Q: The target is a STAS/SEC14 domain-containing protein from Anaerolineae, possibly just one domain of it.

Target sequence: MDYQVGISSGCTYEMRDDGIAHFVFLNLKRDAVDVFVDTLKVIVQERVAAQQHSRTLVDASLLTMPTPYAVKRFQELVIDKPDKLRSSVAIITPSKMINTFTRTIFTRMPPDKKSHILLFNTEEEALLWLDARLEEVGP

Starting minibinder: SFEELIEEFLRAPPEAVEEPSARFTERFIDLREEEARERGEPFSEARARRQGRMYAAVLLVLRPMVQ

Modelled complex:
């Protein structure tokens, strides 16, 4: 399908004026997952080359069911992360238990804090954390 | 507790995928059902299953970063 502008991919992307890469998932079909993974890889390569902090906002609030393909591609993205990457990824996924989940995972992350992934109930909380990461890690 | 479910998942061998994910999801459903009963809230097994699978998937993705 020769379709444009977000709807055909199931994942939309924009670079915000503040330098945060903003992704919105409408579904987790293969093309949506590929748009996210392939786009983020390019952004990450550019950030590493420029020695810049990569900040990413992922709105997953509409998603209902993970797919095996999505898990595989996301695992590869994490495993293949460049060693020099400084990254902050905030994922929006409303759930009663997200605060407990995030706290439990955070205590298990490496203390160097160069790269973190956290989950949030709201975009507002996610953006506040990305602001704090900018101060903690630098541009 | 939810913390205990996460910790148990993370202790599984890193190659293990389907069994730990299924176990986590079923125990998550049980946890959500019990909490809904205690609070007098509606319970949806289908929603709880989707959310449990979501958390298990996130744990699978993050497992290489967690020590």
């Amino acid at each position: 399908m020769d379709y444009q502008v977000g709807i055909s991919s199931g994942c939309t992307y924009e670079m915000r004026d503040d330098g945060i890469a903003h992704f919105v998932f409408l579904n987790l079909k293969r093309d949506a997952v590929d748009v996210f993974v392939d786009t983020l890889k390019v952004i990450v390569q550019e950030r590493v080359a420029a020695q810049q902090h990569s900040r990413t906002l992922v709105d997953a609030s509409l998603l209902t069911m993970p797919t095996p393909y999505a898990v595989k591609r996301f695992q590869e993205l994490v495993i293949d992360k460049p060693d020099k990457l400084r990254s902050s990824v905030a994922i929006i996924t409303p759930s009663k238990m997200i605060n407990t989940f995030t706290r439990t995972i955070f205590t298990r992350m490496p203390p160097d804090k160069k790269s973190h992934i956290l989950l949030f109930n709201t975009e507002e909380e996610a953006l506040l954390w990305l602001d704090a990461r900018l101060e903690e890690v630098g541009p | 507790s939810f913390e205990e479910l996460i910790e148990e998942f993370l202790r599984a061998p890193p190659e293990a995928v389907e069994e730990p994910s299924a176990r986590f999801t079923e125990r998550f459903i049980d946890l959500r059902e019990e909490e809904a009963r205690e609070r007098g809230e509606p319970f949806s097994e289908a929603r709880a299953r989707r959310q449990g699978r979501m958390y298990a998937a996130v744990l699978l993705v993050l497992r290489p970063m967690v020590q």

A: All structures and changes in binding described here are computed predictions, with no measurement to confirm them.

Q: What does F2->L do in the binder's first helix?

A: It is predicted to diminish binding. F2 lies against the target's M97, T100 and F101, while the smaller leucine reaches only M97 and T100. Losing the contact between aromatic rings may be the cost, though a salt bridge and a backbone hydrogen bond also disappear elsewhere.

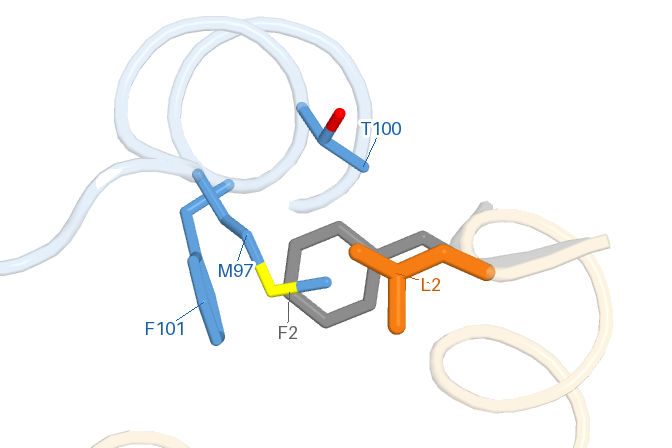
F2->L beside target M97, T100 and F101, with the old side chain gray, the new one orange and target residues blue. Dashes in these pictures mark polar contacts in a single prediction; some don't hold up in repeat predictions, and the text doesn't count them.

Q: And F2->L + V58->P, adding a change in the third helix?

A: The pair comes out behind the starting design in the prediction. L2 retains only target T100, and P58 keeps target F101 but loses L119. Proline can disrupt a helix, but F2->L is already unfavorable alone, so proline's share is unclear.

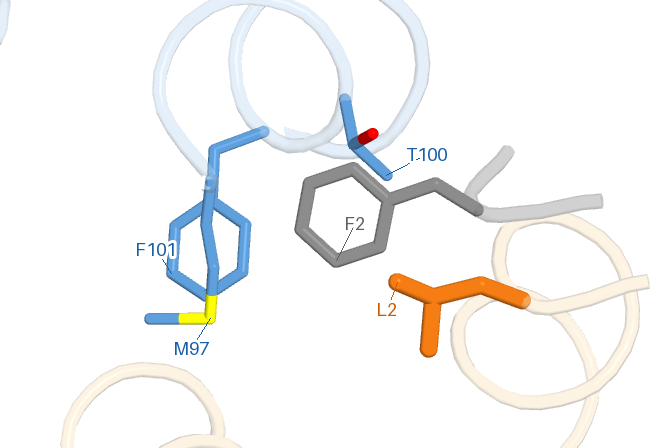
F2->L with target M97, T100 and F101.

Q: What about E3->R in the first helix?

A: This mutant is predicted to bind better and becomes the best design so far. E3 rests on target T100, whereas arginine only grazes target T104, and the salt bridge from binder E7 to target R108 is lost. These contacts don't explain the gain.

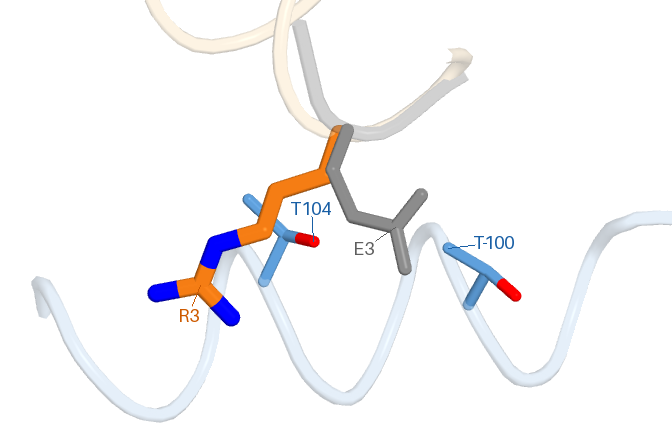
E3->R near target T100 and T104.

Q: How does I6->A + L31->A fare, in the first and second helices?

A: The calculation disfavors it. I6 sits against target F101 and T104, but alanine only brushes F101 and I105, and position 31 loses its faint contact with target M97. The binder repositions, drawing its F2 and F28 off M97. Less hydrophobic packing is a plausible cause, with neither change isolated.

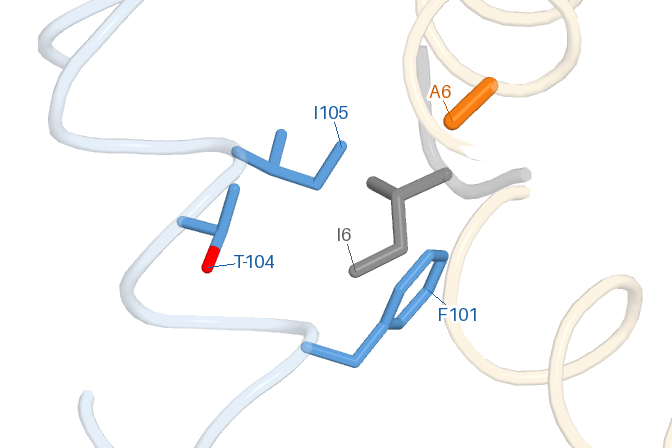
I6->A with target F101, T104 and I105.

Q: What happens with R3->Q + L62->P?

A: It is predicted to be severely damaging. Binder R3 skims target T104 and L62 meets target I117, but the mutant cannot be placed reliably on the target. Proline lacks the backbone NH that helical hydrogen bonding needs, so it may distort the third helix, although glutamine could contribute too.

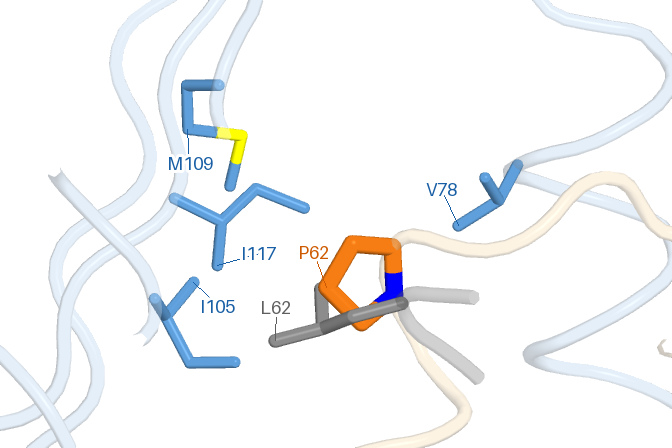
L62->P laid onto the earlier design's pose, with target V78, I105, M109 and I117.

Q: And I6->M?

A: It is predicted to bind worse. Methionine keeps target F101 and T104 and adds I105, while binder Y55 loses target I98. Reaching more residues need not mean fitting better, and the stiffer, branched isoleucine may suit this spot.

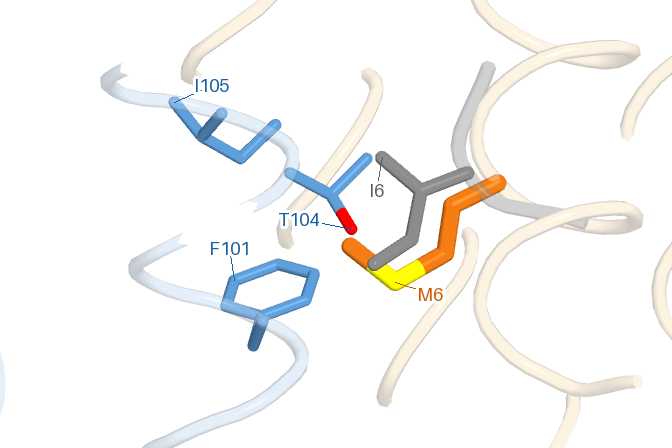
I6->M with target F101, T104 and I105.

Q: What does F2->L + R53->E give?

A: The prediction puts it behind the best design so far. Leucine again loses target F101, while position 53, in the third helix, contacts target M65 with either charge. Binder Y55 also loses its hydrogen bond to the backbone of target I98. The charge reversal's own effect can't be separated.

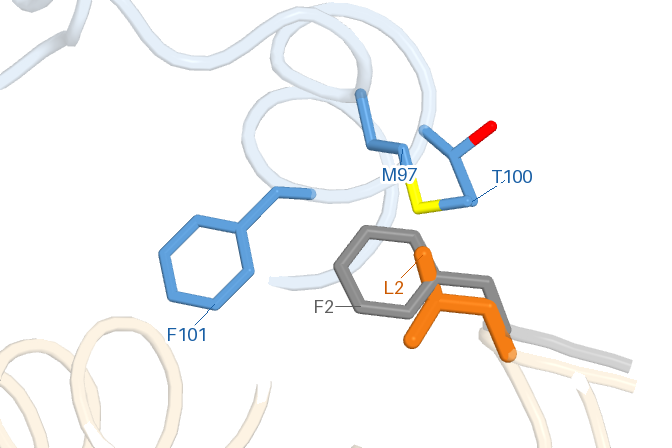
F2->L next to target M97, T100 and F101.

Q: How about L31->F?

A: This change is disfavored by the calculation. The ring makes fuller contact with target M97 than leucine does, but binder Y55 loses target I98. The added bulk may disturb neighboring packing, though the contacts don't settle it.

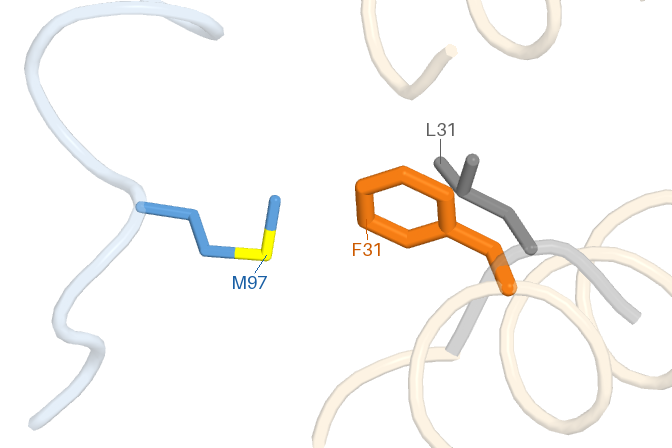
L31->F beside target M97.

Q: What about A16->E + L62->A, in a loop and the third helix?

A: The pair comes out ahead in the prediction, and both changes are carried forward. Position 16 has no lasting target contact in either form. A62 gives up target I117 and lightly meets V71, Q75 and I105.

The binder settles differently: its Q51 and M54 gain target M65, and M54 also reaches target P68, while its Y55 loses a hydrogen bond to target S95. A smaller residue at 62 may permit this seating, but an indirect effect of E16 remains possible.

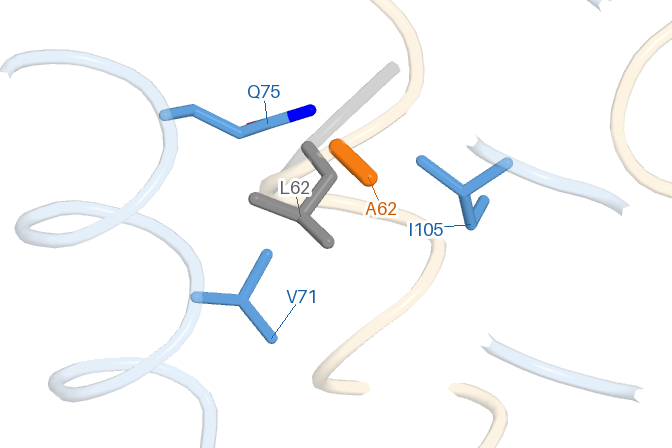
L62->A with target V71, Q75 and I105, the old binder laid onto the new pose.

Q: What does R32->Q do in the second helix?

A: It is predicted to be tolerated, with little difference, and is not kept. Arginine lies against target M97, and glutamine makes only glancing contact. Neither that packing nor the positive charge seems essential.

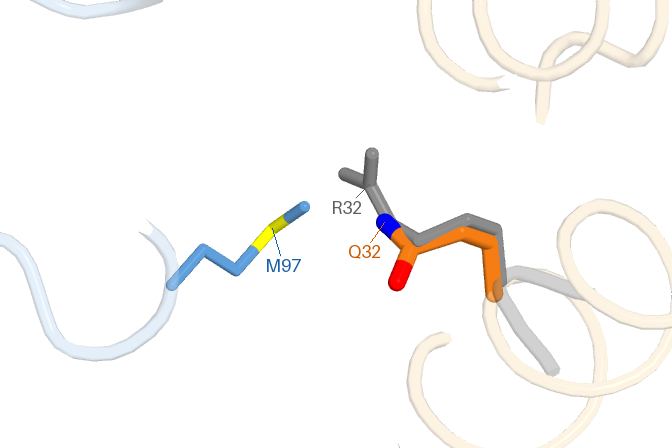
R32->Q beside target M97.

Q: And E7->K + F28->Y?

A: Together they are predicted to diminish binding. Binder E7 touches target T104 and forms a salt bridge with target R108. Lysine can't make that bridge and hardly reaches T104. Y28 keeps phenylalanine's contact with target M97, so the charge reversal is the likelier cause, though it isn't isolated.

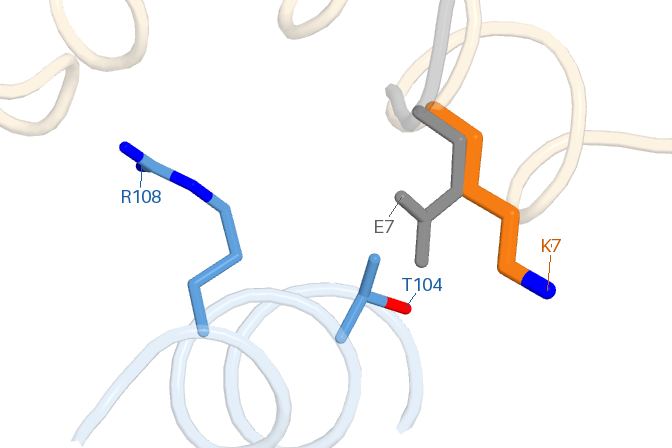
E7->K with target T104 and R108.

Q: How does V61->F fare in the third helix?

A: It comes out behind in the prediction. Valine sits against target P68 and K72. Phenylalanine trades K72 for V71 and gains a backbone hydrogen bond to target Q75. However, binder Y55 loses target M65, and binder V58 loses target T67 and P68, suggesting that the ring pushes the helix out of place.

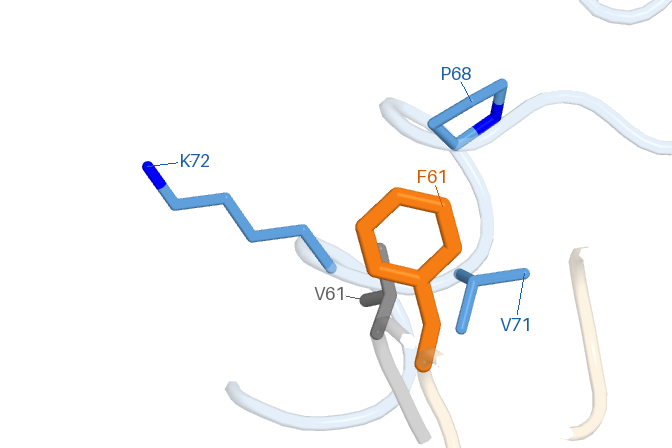
V61->F with target P68, V71 and K72.

Q: What about E7->R + R32->Q?

A: This mutant is predicted to bind far worse. R7 only grazes target T104 and R108, replacing a salt bridge with neighboring positive charges, while Q32 still meets target M97. Since R32->Q alone is roughly neutral, E7->R is probably responsible, consistent with the lysine mutant.

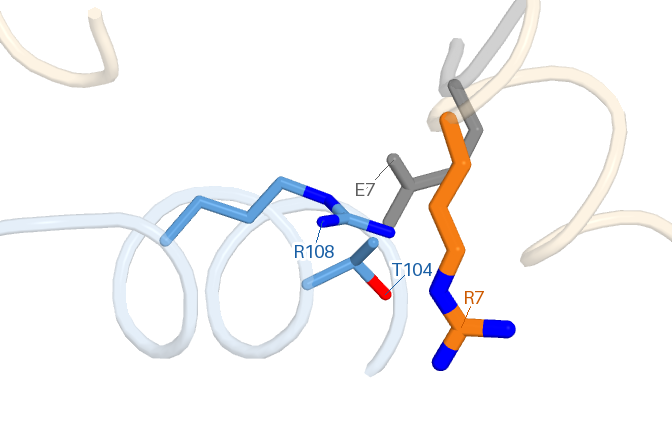
E7->R near target T104 and R108.

Q: And F2->Y?

A: The calculation strongly disfavors it. In the current arrangement F2 contacts target M97 and T100, and tyrosine keeps only M97. Its hydroxyl may be hard to accommodate in a largely nonpolar spot, but the contacts hardly explain so large a drop.

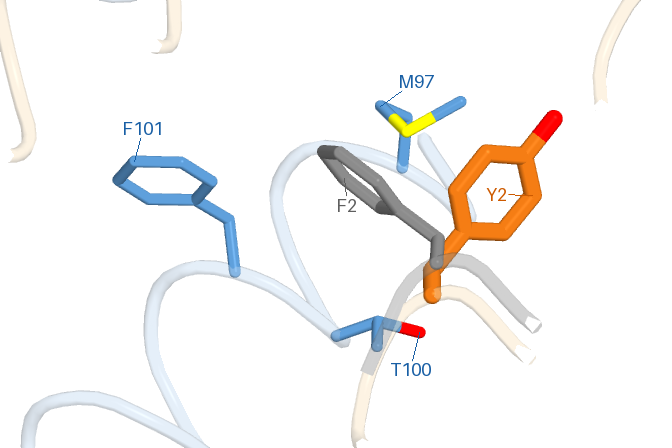
F2->Y with target M97, T100 and F101.

Q: What happens with L10->E + L59->I, in the first and third helices?

A: The pair falls far behind in the prediction, with no dependable binding arrangement. Binder L10 normally lies along target R108, and binder L59 against target F101. Glutamate might seem a partner for arginine, but it sacrifices a greasy surface, while isoleucine branches closer to the backbone than leucine. Either could spoil the fit.

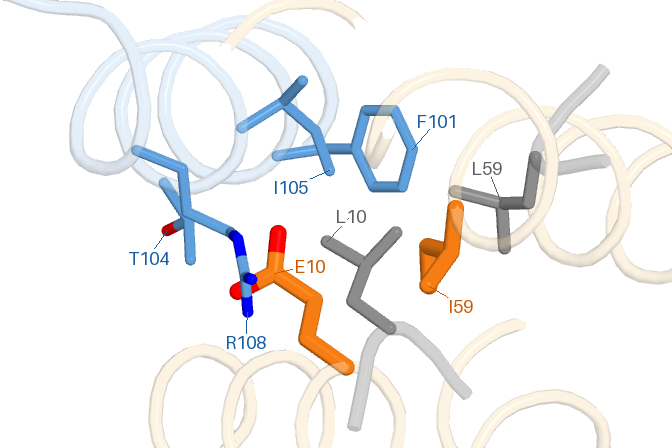
L10->E + L59->I with target F101, T104, I105 and R108.

Q: And R3->L + L10->V?

A: These changes are predicted to be very damaging, and the modelled complex is again too uncertain to interpret. Binder R3 only skims target T100 and T104, and valine may be too short to replace L10 against target R108. Both changed positions also feature in other severe losses, so neither can be singled out.

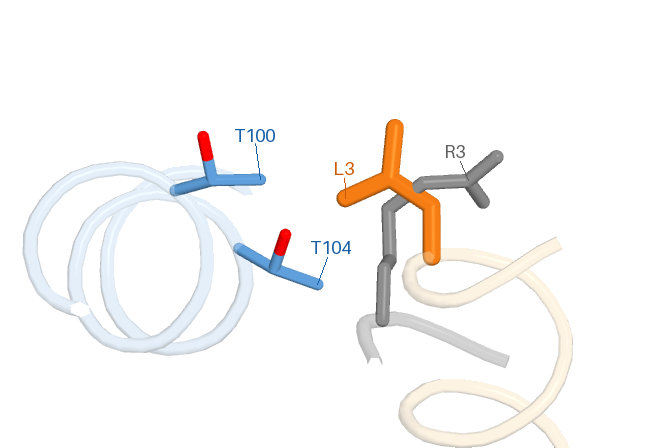
R3->L near target T100 and T104.

Q: What does V58->S + V66->L do?

A: It is predicted to boost binding and becomes the best design so far. Binder V58 contacts target P66, T67, P68, V71 and F101. Serine keeps only P66 and F101, while binder M54 picks up T67. In the binder's tail, L66 keeps target R108 and adds I105. The longer leucine may improve packing, or the small serine may ease crowding; their effects aren't separated.

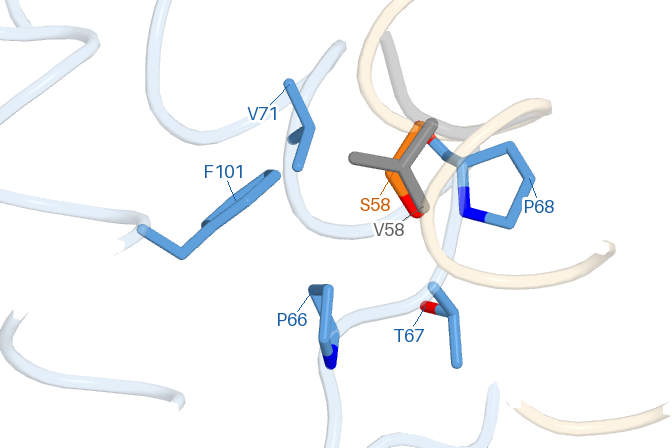
V58->S with target P66, T67, P68, V71 and F101.

Q: How about F2->L + R32->K?

A: The pair is predicted to bind about equally well and is not kept. L2 matches phenylalanine's contacts with target M97 and T100, K32 only brushes M97, and binder E7 regains its bridge to target R108. Leucine may cost less here because F2 no longer contacts target F101, although lysine could be compensating.

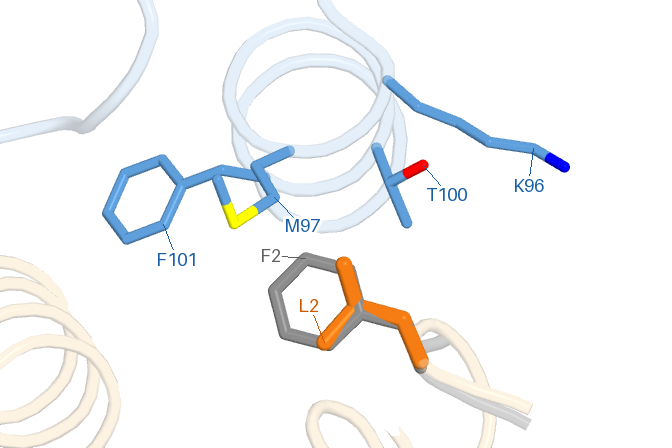
F2->L with target K96, M97, T100 and F101.

Q: And Y55->F + M65->F, both in the binder's third helix?

A: This is predicted to be advantageous, and both changes are kept. F55 retains tyrosine's contacts with target M65, P66, M97 and F101, nonpolar surroundings that plausibly favor dropping the hydroxyl. Binder F65 keeps target Q75 and I79 but loses E76, and its ring may cover them better than methionine does. Neither change can take sole credit.

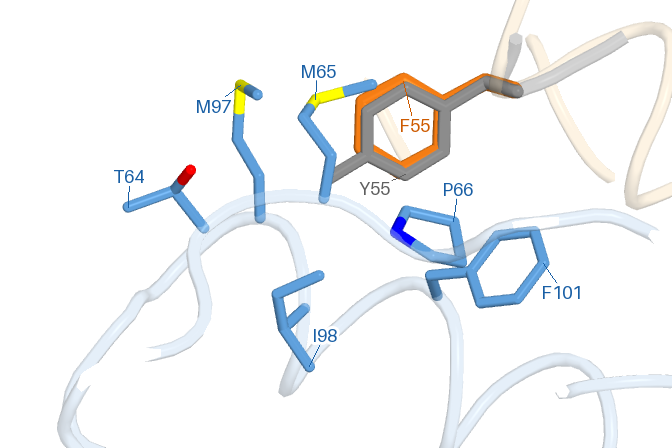
Y55->F with target T64, M65, P66, M97, I98 and F101.

Q: Which design is best overall?

A: The one combining E3->R + A16->E + Y55->F + V58->S + L62->A + M65->F + V66->L. It is predicted to bind far better than the start, and its interface is modelled with confidence.

Final sequence: SFRELIEEFLRAPPEEVEEPSARFTERFIDLREEEARERGEPFSEARARRQGRMFAASLLVARPFLQ

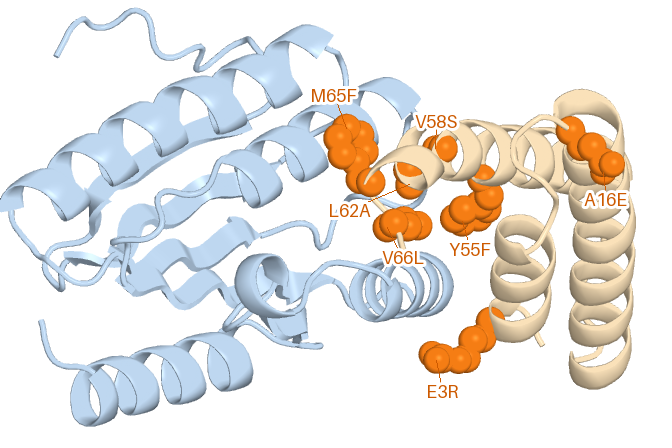
The final complex, with the target pale blue, the binder pale orange and side chains that differ from the start as orange spheres.

Q: What does this target want from a binder?

A: The predictions favor nonpolar coverage of target M97, F101 and I105, supplied by binder F2, I6, F28, F55 and L59. Binder M54 and F55 also cover the target loop around M65, V61 meets target P68 and K72, and F65 lies on target Q75 and I79. Around target R108, they favor an acidic binder residue at 7, leucines at 10 and 66, and a backbone hydrogen bond from Q67.

Small side chains at binder 58 and 62 are favored, though that evidence comes from paired changes, as does the case for L10, F55, L59, F65 and L66. Arginine beats glutamate at binder 3 for unclear reasons, and position 32 is forgiving.

In the binder, the calculations argue against tyrosine at 2, methionine at 6, positive charge at 7, phenylalanine at 31 or 61 and, less certainly, proline in the third helix. They favor side chains sized to their place, since extra contacts alone often accompany weaker predicted binding.